The target is a putative pterin-4-alpha-carbinolamine dehydratase from Rhodobacterales. Its binding site is mostly helical, with a loop at the start of the chain, and the binder is a nanobody.

Target sequence: MSDILSDEARHLLLEPLLKNGWALAEGRDALVKTYKFDSFVDAFGWMTRVAMWAEKWDHHPAWRNVYKTVEVELWSHDLGGLCAQDAKLARKMDSLICQSC

Starting nanobody: QVQLQESGGGSVQAGGSLKLSCAASGRLDDDDAMGWFRQAPGQDREFVATIFDDGEALYADSVKGRFTISRDNAKNTGYLQMNSLKPEDTAVYYCAASSDYDWFNLGAIDYWGQGTQVTVSS

Folding the sequences together gives this model.
Amino acid sequence: MSDILSDEARHLLLEPLLKNGWALAEGRDALVKTYKFDSFVDAFGWMTRVAMWAEKWDHHPAWRNVYKTVEVELWSHDLGGLCAQDAKLARKMDSLICQSC
Amino acid sequence: QVQLQESGGGSVQAGGSLKLSCAASGRLDDDDAMGWFRQAPGQDREFVATIFDDGEALYADSVKGRFTISRDNAKNTGYLQMNSLKPEDTAVYYCAASSDYDWFNLGAIDYWGQGTQVTVSS
């Protein structure tokens, strides 16, 4: 059962993301991040890996890809704001970037 | 069905250390996080620490620097190393696991252990 994140949950779950290049959208309860890759194929491959997790979790990003750049926005439309699943997908998106992991 | 069983609780004097274990019987999902909570008498169950599937750990402010959460996925077991224990750490400690990472919505947590008592005497 998903709810809008409480202040405590935001402190725990969102603050690490904000320190890792995510930002809160202006005027909206949403997370935004722009990823830049070395090539279009790297960007598309990363999006494909993210899509597999998004489909598994039935939680899909609003995103756009232009060449080597992917712009991402995460929020829960039914709730009108951020829930734990948004933070979960954001964490997964970052983890799929890490080359030293 | 996943069952969580805590062990390692007991009594120690202030300044001491204890290591709690949480064994999962059954299959956790690959993306499940493990967590620890505690409940002192007359208080609500409160978040202590979580460790995600990728090994990143987050802590409540009250335990940062003193407690370390870890997990061994091959043994399907989580751990909580508690150092520099204070009488205020006295509580029943509960292991938890969930694919829903909203640790402050207790009703959303998938699995709970039965609890293990930790008592820290002054």
């Amino acid at each position: 059962m998903s709810d809008i994140l409480s202040d405590e949950a935001r402190h725990l779950l969102l603050e690490p993301l904000l320190k890792n290049g995510w930002a809160l959208a202006e005027g909206r309860d949403a997370l935004v991040k722009t990823y830049k890759f070395d090539s279009f194929v790297d960007a598309f491959g990363w999006m494909t890996r993210v899509a597999m997790w998004a489909e598994k979790w039935d939680h899909h990003p609003a995103w756009r890809n232009v060449y080597k750049t992917v712009e991402v926005e995460l929020w829960s439309h039914d709730l009108g704001g951020l829930c734990a699943q948004d933070a979960k997908l954001a964490r997964k998106m970052d983890s799929l970037i890490c080359q030293s992991c | 069905q996943v069952q969580l069983q805590e062990s390692g609780g007991g009594s120690v004097q202030a300044g001491g250390s204890l290591k709690l274990s949480c064994a999962a019987s059954g299959r956790l999902d690959d993306d499940d996080a493990m967590g620890w909570f505690r409940q002192a008498p007359g208080q609500d169950r409160e978040f202590v620490a979580t460790i995600f599937d990728d090994g990143e750990a987050l802590y409540a402010d009250s335990v940062k620097g003193r407690f370390t959460i870890s997990r061994d996925n091959a043994k399907n077991t989580g751990y909580l190393q508690m150092n520099s224990l204070k009488p205020e750490d006295t509580a029943v400690y509960y292991c938890a696991a969930s694919s829903d990472y909203d640790w402050f919505n207790l009703g959303a947590i998938d699995y709970w252990g039965q609890g293990t008592q930790v008592t820290v005497s002054s």

On the target, the loop supplies Met1 and Asp3, while the helices present nonpolar Ala9, Leu12, Leu13 and Pro16, aromatic Trp53 and Trp57, and positively charged Lys56, Lys88 and Arg91, among others. All structures and outcomes here are computational predictions, and nothing is measured experimentally. Nanobody numbering is sequential, and each variant is made from, and compared with, the best design so far.

What happens when the starting nanobody receives D31N and Y101P?

It scores below the start. In CDR1, Asp31 forms salt bridges with target Lys56 and Lys88 and a hydrogen bond to Trp57, whereas neutral Asn31 merely rests against Trp57. In CDR3, Pro101 gives up the tyrosine's packing against target Lys88. Either loss could be responsible.

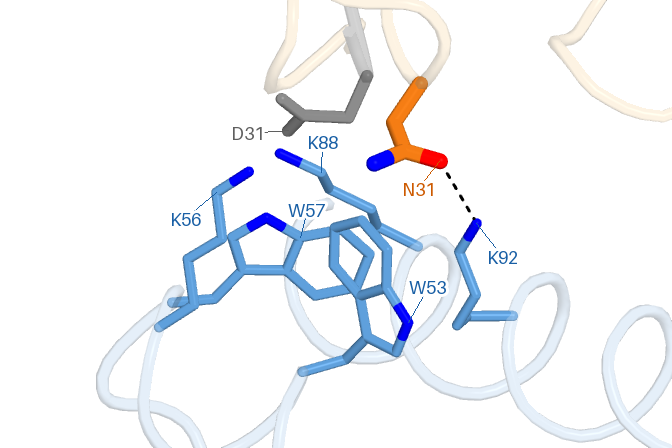
D31N beside target Lys56, Trp57 and Lys88, with the old side chain gray, the new one orange and target residues blue. The close-ups each come from a single predicted structure, whose polar contacts are dashed; the text goes by what most predictions agree on, which may be fewer bonds.

How do F52I and L58T fare in CDR2?

The variant is predicted to bind worse. Ile52 still meets target Arg91, but the smaller, more polar Thr58 touches target Leu12 without reaching Pro16. Polar contacts also rearrange elsewhere, so reduced nonpolar coverage is only one possible cause.

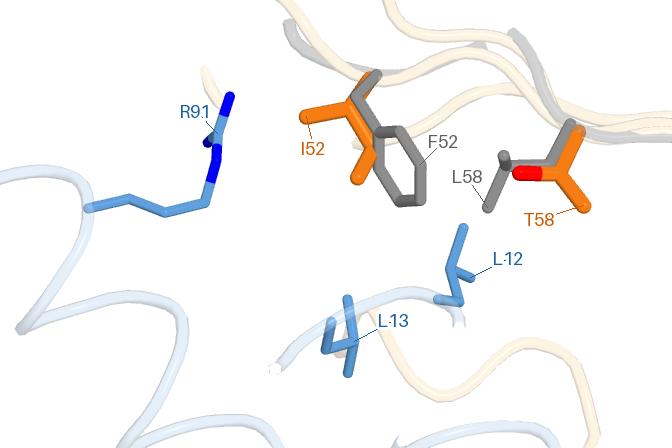
L58T and F52I near target Leu12, Leu13 and Arg91, with the old binder laid onto the new pose.

What about D31F with L58V?

This pair scores far below the start. No reliable binding arrangement emerges, so the new contacts are unknown. Phenylalanine cannot reproduce Asp31's salt bridges to the target lysines, and valine has less reach than Leu58 toward target Leu12 and Pro16.

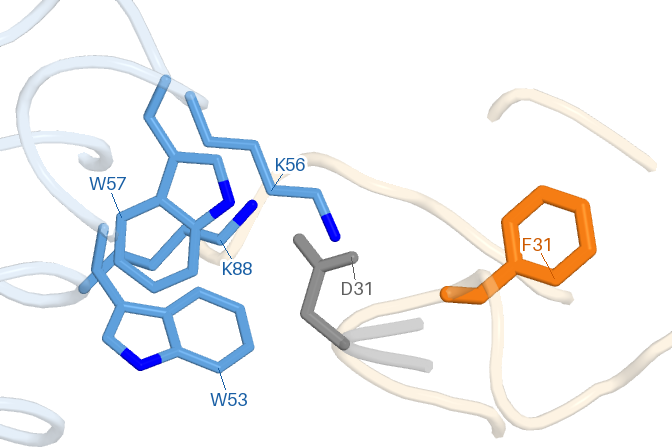
D31F near target Lys56, Trp57 and Lys88, with the variant laid onto the earlier pose.

What do D100N and A108L do in CDR3?

They are predicted to improve binding, and both are carried forward. Leu108 lies against target Met1, which alanine only grazes, while Asn100, like the aspartate, just brushes target Met1 and Ala84. Added hydrophobic contact is a plausible reason, though the changes are not tested separately. The gain comes despite binder Asp31 losing its bridge to target Lys56.

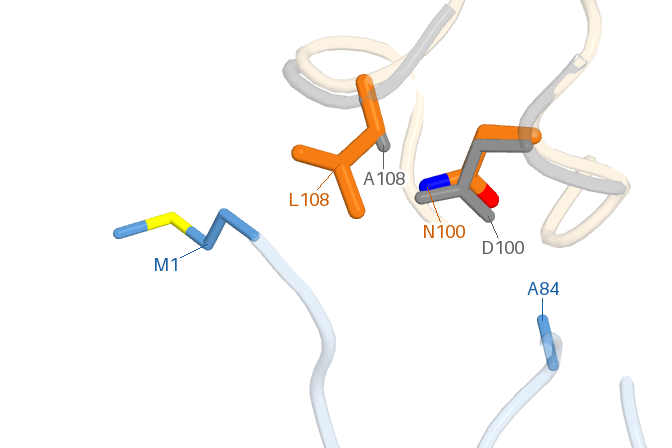
D100N and A108L beside target Met1 and Ala84.

Where does D53T with D102G land?

It scores far below the best design so far, and its placement on the target is uncertain. Threonine lacks the charge that pairs CDR2's Asp53 with target Lys92. Binder Asp102 hardly contacts the target, but glycine there might loosen CDR3.

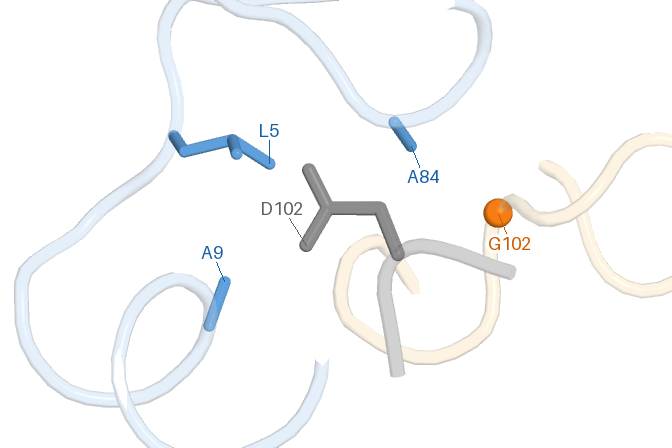
D102G near target Leu5, Ala9 and Ala84.

How does the nanobody respond to D31P and F52W?

Predicted binding is much worse. Pro31 keeps none of the aspartate's hold on target Trp57 and Lys88. The larger Trp52 touches target Leu13 and Lys88 as well as Arg91, but the binder shifts, and its Asp53 and Asp54 leave their former salt-bridge partners. Broader contact at one position need not mean a better interface.

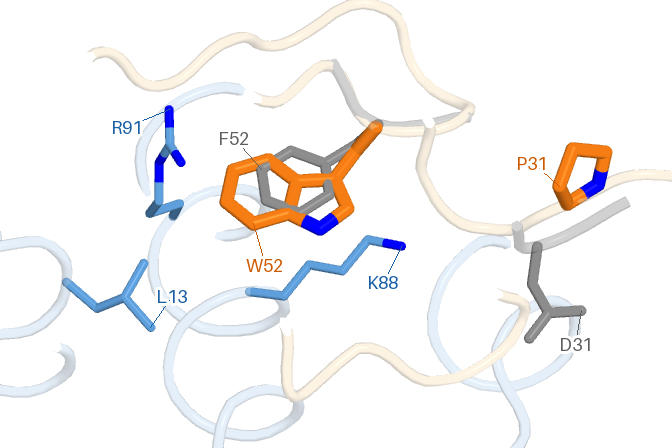
F52W and D31P with target Leu13, Lys88 and Arg91, the old binder laid onto the new pose.

What follows from D54Q and S99R?

The variant scores below the best design so far. Gln54 trades a salt bridge to target Arg91 for contact with Ser95. Binder position 99 bonds to target Lys88 through its backbone, so arginine preserves that link, but binder Asp31 switches its bridge from Lys88 to Lys56. Both changes make the nanobody more positive, which probably suits this basic patch poorly.

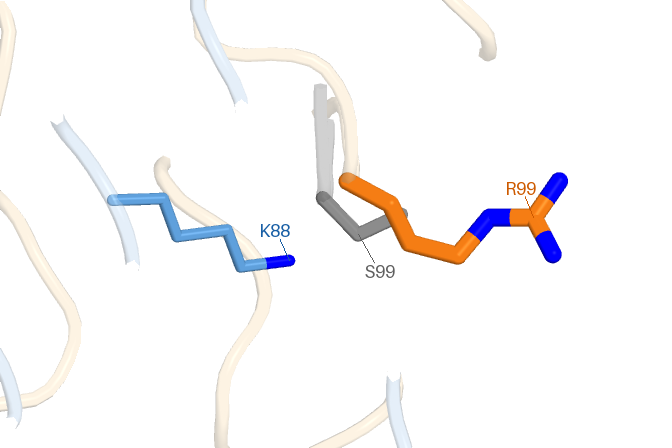
S99R beside target Lys88.

And D102S together with W103I?

This variant is predicted to bind far worse, and it settles into no dependable position. In CDR3, Trp103 lies against target Leu12, while Asp102 only skims the target. Losing the aromatic ring or disturbing the loop's shape could each matter.

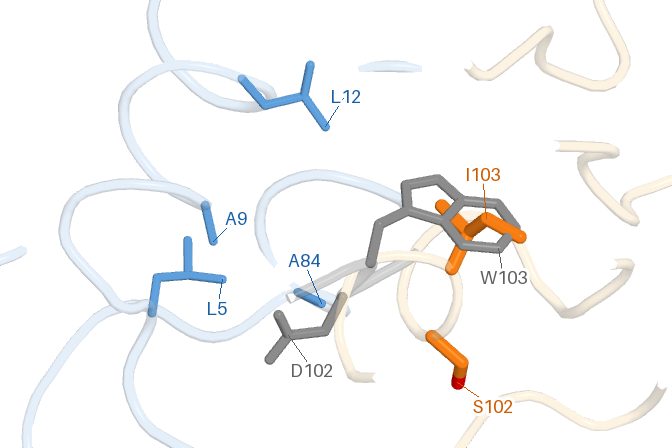
D102S and W103I near target Leu5, Ala9, Leu12 and Ala84, with the variant laid onto the earlier pose.

What is the effect of E56S and D102N?

The pair scores far below the best design so far. In CDR2, Ser56 replaces a salt bridge to target Arg91 with a hydrogen bond, while Asn102 stays at the fringe of the interface. These modest differences do not explain so large a drop.

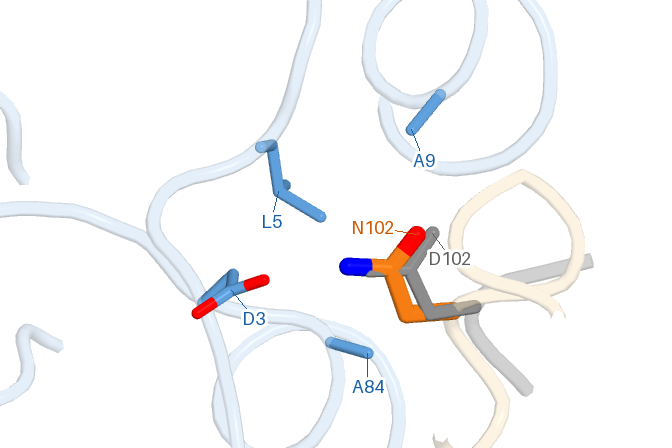
D102N near target Asp3, Leu5, Ala9 and Ala84.

How do S98T and W103F compare?

They score above the best design so far, and both are kept. Phe103 contacts target Leu13 as well as Leu12, suggesting that the smaller ring fits these leucines well. Binder position 98 has no lasting target contact before or after, though an indirect contribution is possible. Binder Asp53 loses its bridge to target Lys92, so that pairing appears dispensable.

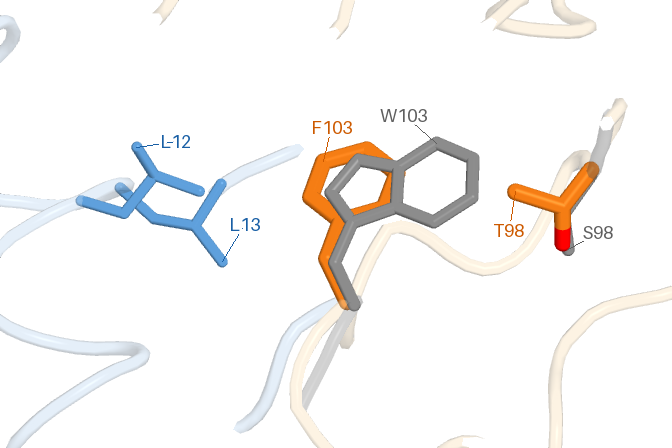
W103F and S98T with target Leu12 and Leu13.

What comes of L58E and F104D?

Predicted binding is far worse. Phe104 in CDR3 covers target Glu8, Ala9 and Leu12. Asp104 gives up that packing and, although it hydrogen-bonds to target Ser6, puts a negative charge near Glu8, where repulsion is likely. Glu58 still touches target Leu12 and Pro16, but brings charge to a nonpolar surface.

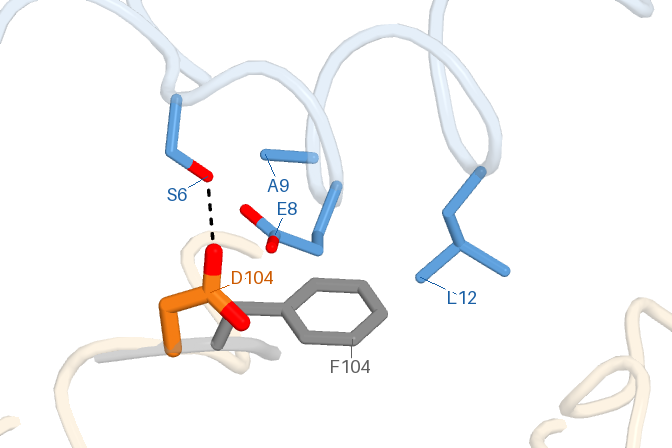
F104D among target Ser6, Glu8, Ala9 and Leu12.

What if the changes are E56D and F104Y?

The variant is predicted to bind better and becomes the best design so far. The shorter Asp56 retains the salt bridge to target Arg91, and Tyr104 retains the ring's packing against target Glu8, Ala9 and Leu12. Binder Leu58 loses touch with target Pro16. Both changes conserve the existing chemistry, and the contacts do not reveal the source of the gain.

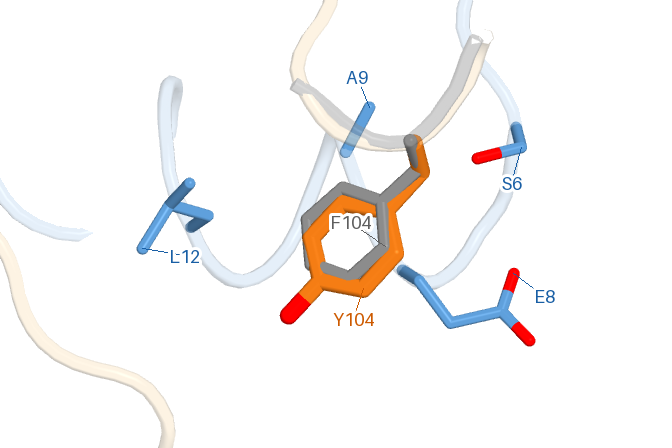
F104Y among target Ser6, Glu8, Ala9 and Leu12.

How does D54F with N100T turn out?

It scores far below the best design so far, with no trustworthy model of the complex. Phenylalanine cannot replace Asp54's salt bridge to target Arg91. Binder Asn100 by now hydrogen-bonds to the backbone of target Met1, which the shorter threonine may not reach.

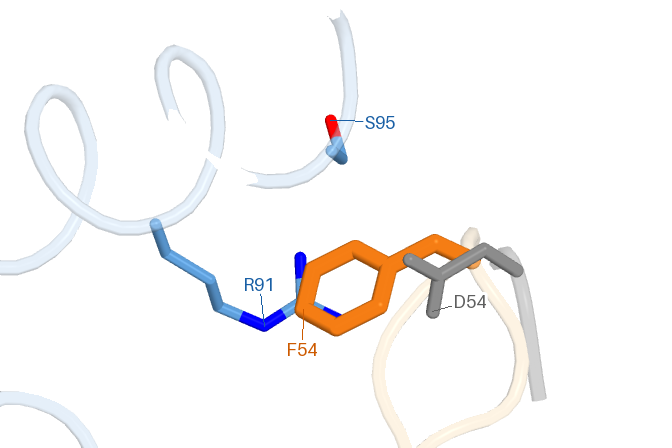
D54F near target Arg91 and Ser95, with the variant laid onto the earlier pose.

What do N100V and A-for-asparagine N105A bring?

They are predicted to weaken binding. The two asparagines hydrogen-bond to the target's opening loop, at the Met1 backbone and at Asp3. Val100 only grazes target Ser2, and Ala105 makes no persistent contact. Neither new side chain can form hydrogen bonds, which likely accounts for the decline.

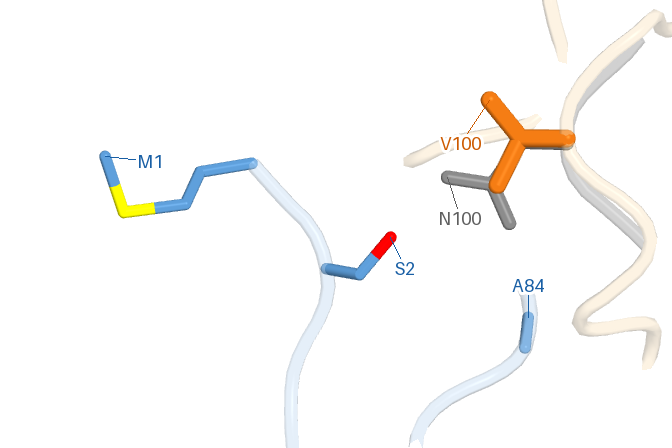
N100V near target Met1, Ser2 and Ala84.

Where do D30R and Y101H leave the design?

It scores below the best design so far. At this stage, CDR1's Asp30 rests on target Trp53 and pairs with Lys56. Arg30 keeps the packing, but its reversed charge ends the salt bridge. His101 still lies against target Lys88, so the visible loss is at position 30, though either change may contribute.

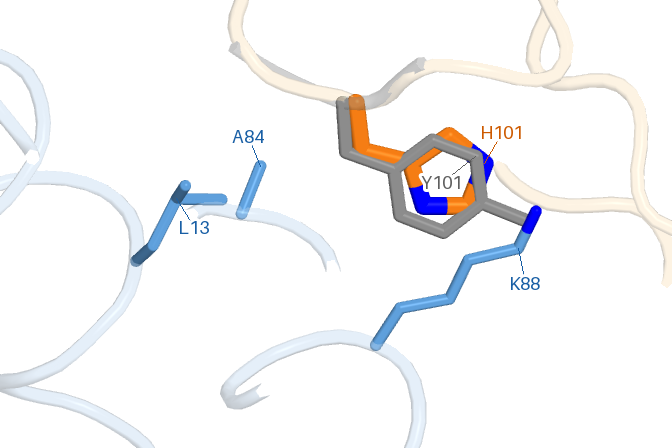
Y101H near target Leu13, Ala84 and Lys88.

What about D56Q paired with L108Y?

The variant scores about the same and is not carried forward. Tyr108 spreads across target Met1, Ser2 and Asp3, hydrogen-bonding to Asp3. Meanwhile, Gln56 reduces the salt bridge with target Arg91 to a hydrogen bond, and binder Asp30 loses its bridge to Lys56. Gains and losses may cancel.

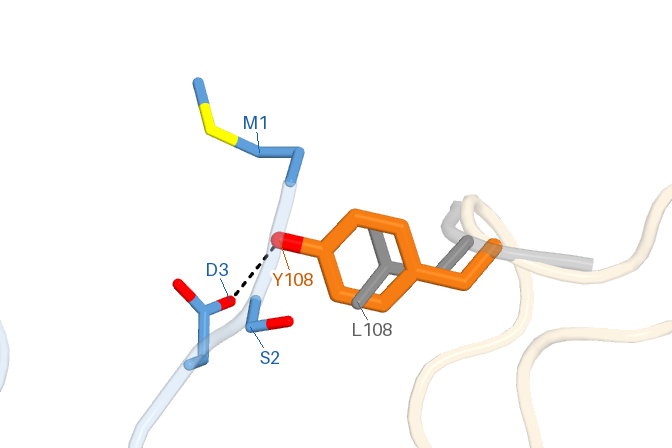
L108Y beside target Met1, Ser2 and Asp3.

How do L58F and Y104A fare?

Together they are predicted to bind much worse. Ala104 still touches target Glu8 and Ala9 but no longer reaches Leu12, and Phe58 moves from Leu12 to target Leu13 and Arg91. Uncovering Leu12 at both positions is a likely cost, as is binder Asp31's separation from target Trp57.

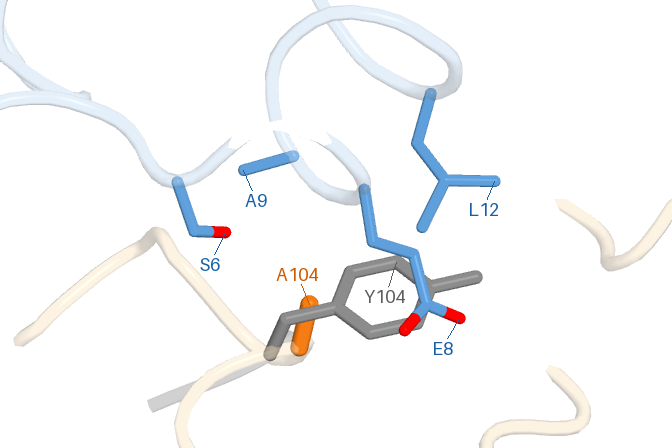
Y104A among target Ser6, Glu8, Ala9 and Leu12.

What happens with Y101F and L108N?

The variant scores far below the best design so far. Polar Asn108 abandons the leucine's packing against target Met1. Phe101 adds target Trp57 and Gln85 to its Lys88 contact, but the binder shifts and its Asp31 loses Trp57. Either change could drive that rearrangement.

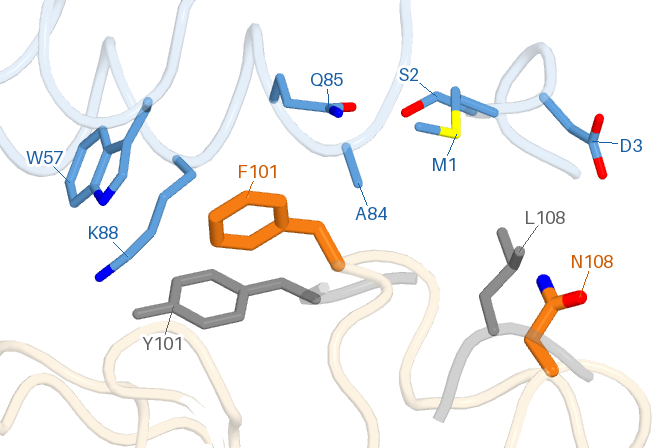
Y101F and L108N with target Met1, Asp3, Trp57, Gln85 and Lys88.

Which design is best overall?

The nanobody carrying E56D, S98T, D100N, W103F, F104Y and A108L scores far above the start, and its interface is modelled with confidence.

Its sequence: QVQLQESGGGSVQAGGSLKLSCAASGRLDDDDAMGWFRQAPGQDREFVATIFDDGDALYADSVKGRFTISRDNAKNTGYLQMNSLKPEDTAVYYCAATSNYDFYNLGLIDYWGQGTQVTVSS

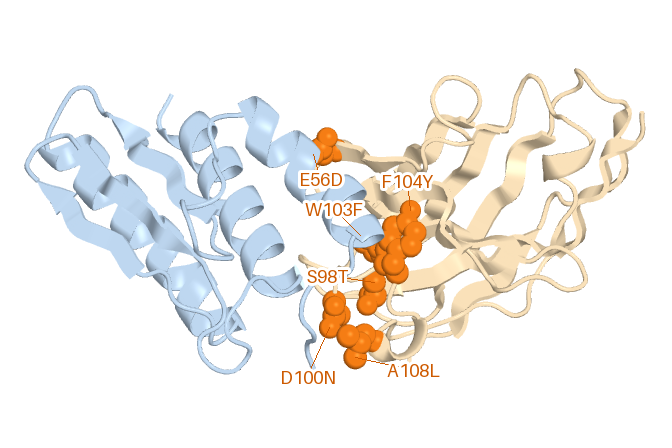
The whole final complex, with the target pale blue, the binder pale orange and the side chains that differ from the start as orange spheres.

What does this target want from a binder?

The predictions favor nonpolar cover over target Leu12 and its neighbors, supplied by binder Phe47, Leu58, Phe103 and Tyr104. Along the target's opening loop, they favor hydrogen-bonding asparagines at binder positions 100 and 105, and a sizeable side chain such as leucine at 108 against Met1.

For the basic patch, they favor acids, with binder Asp30 facing target Lys56, Asp31 facing Lys88 and Trp57, and Asp54 and Asp56 facing Arg91. Binder Phe52 and Tyr101 add aromatic packing against Arg91 and Lys88, respectively.

Because the changes come in pairs, these individual preferences are inferences. The predictions argue against removing or reversing those acidic charges, and against small or charged side chains over target Leu12. They also favor keeping binder Asp102, since every variant that replaces it scores far lower despite its slight contact with the target.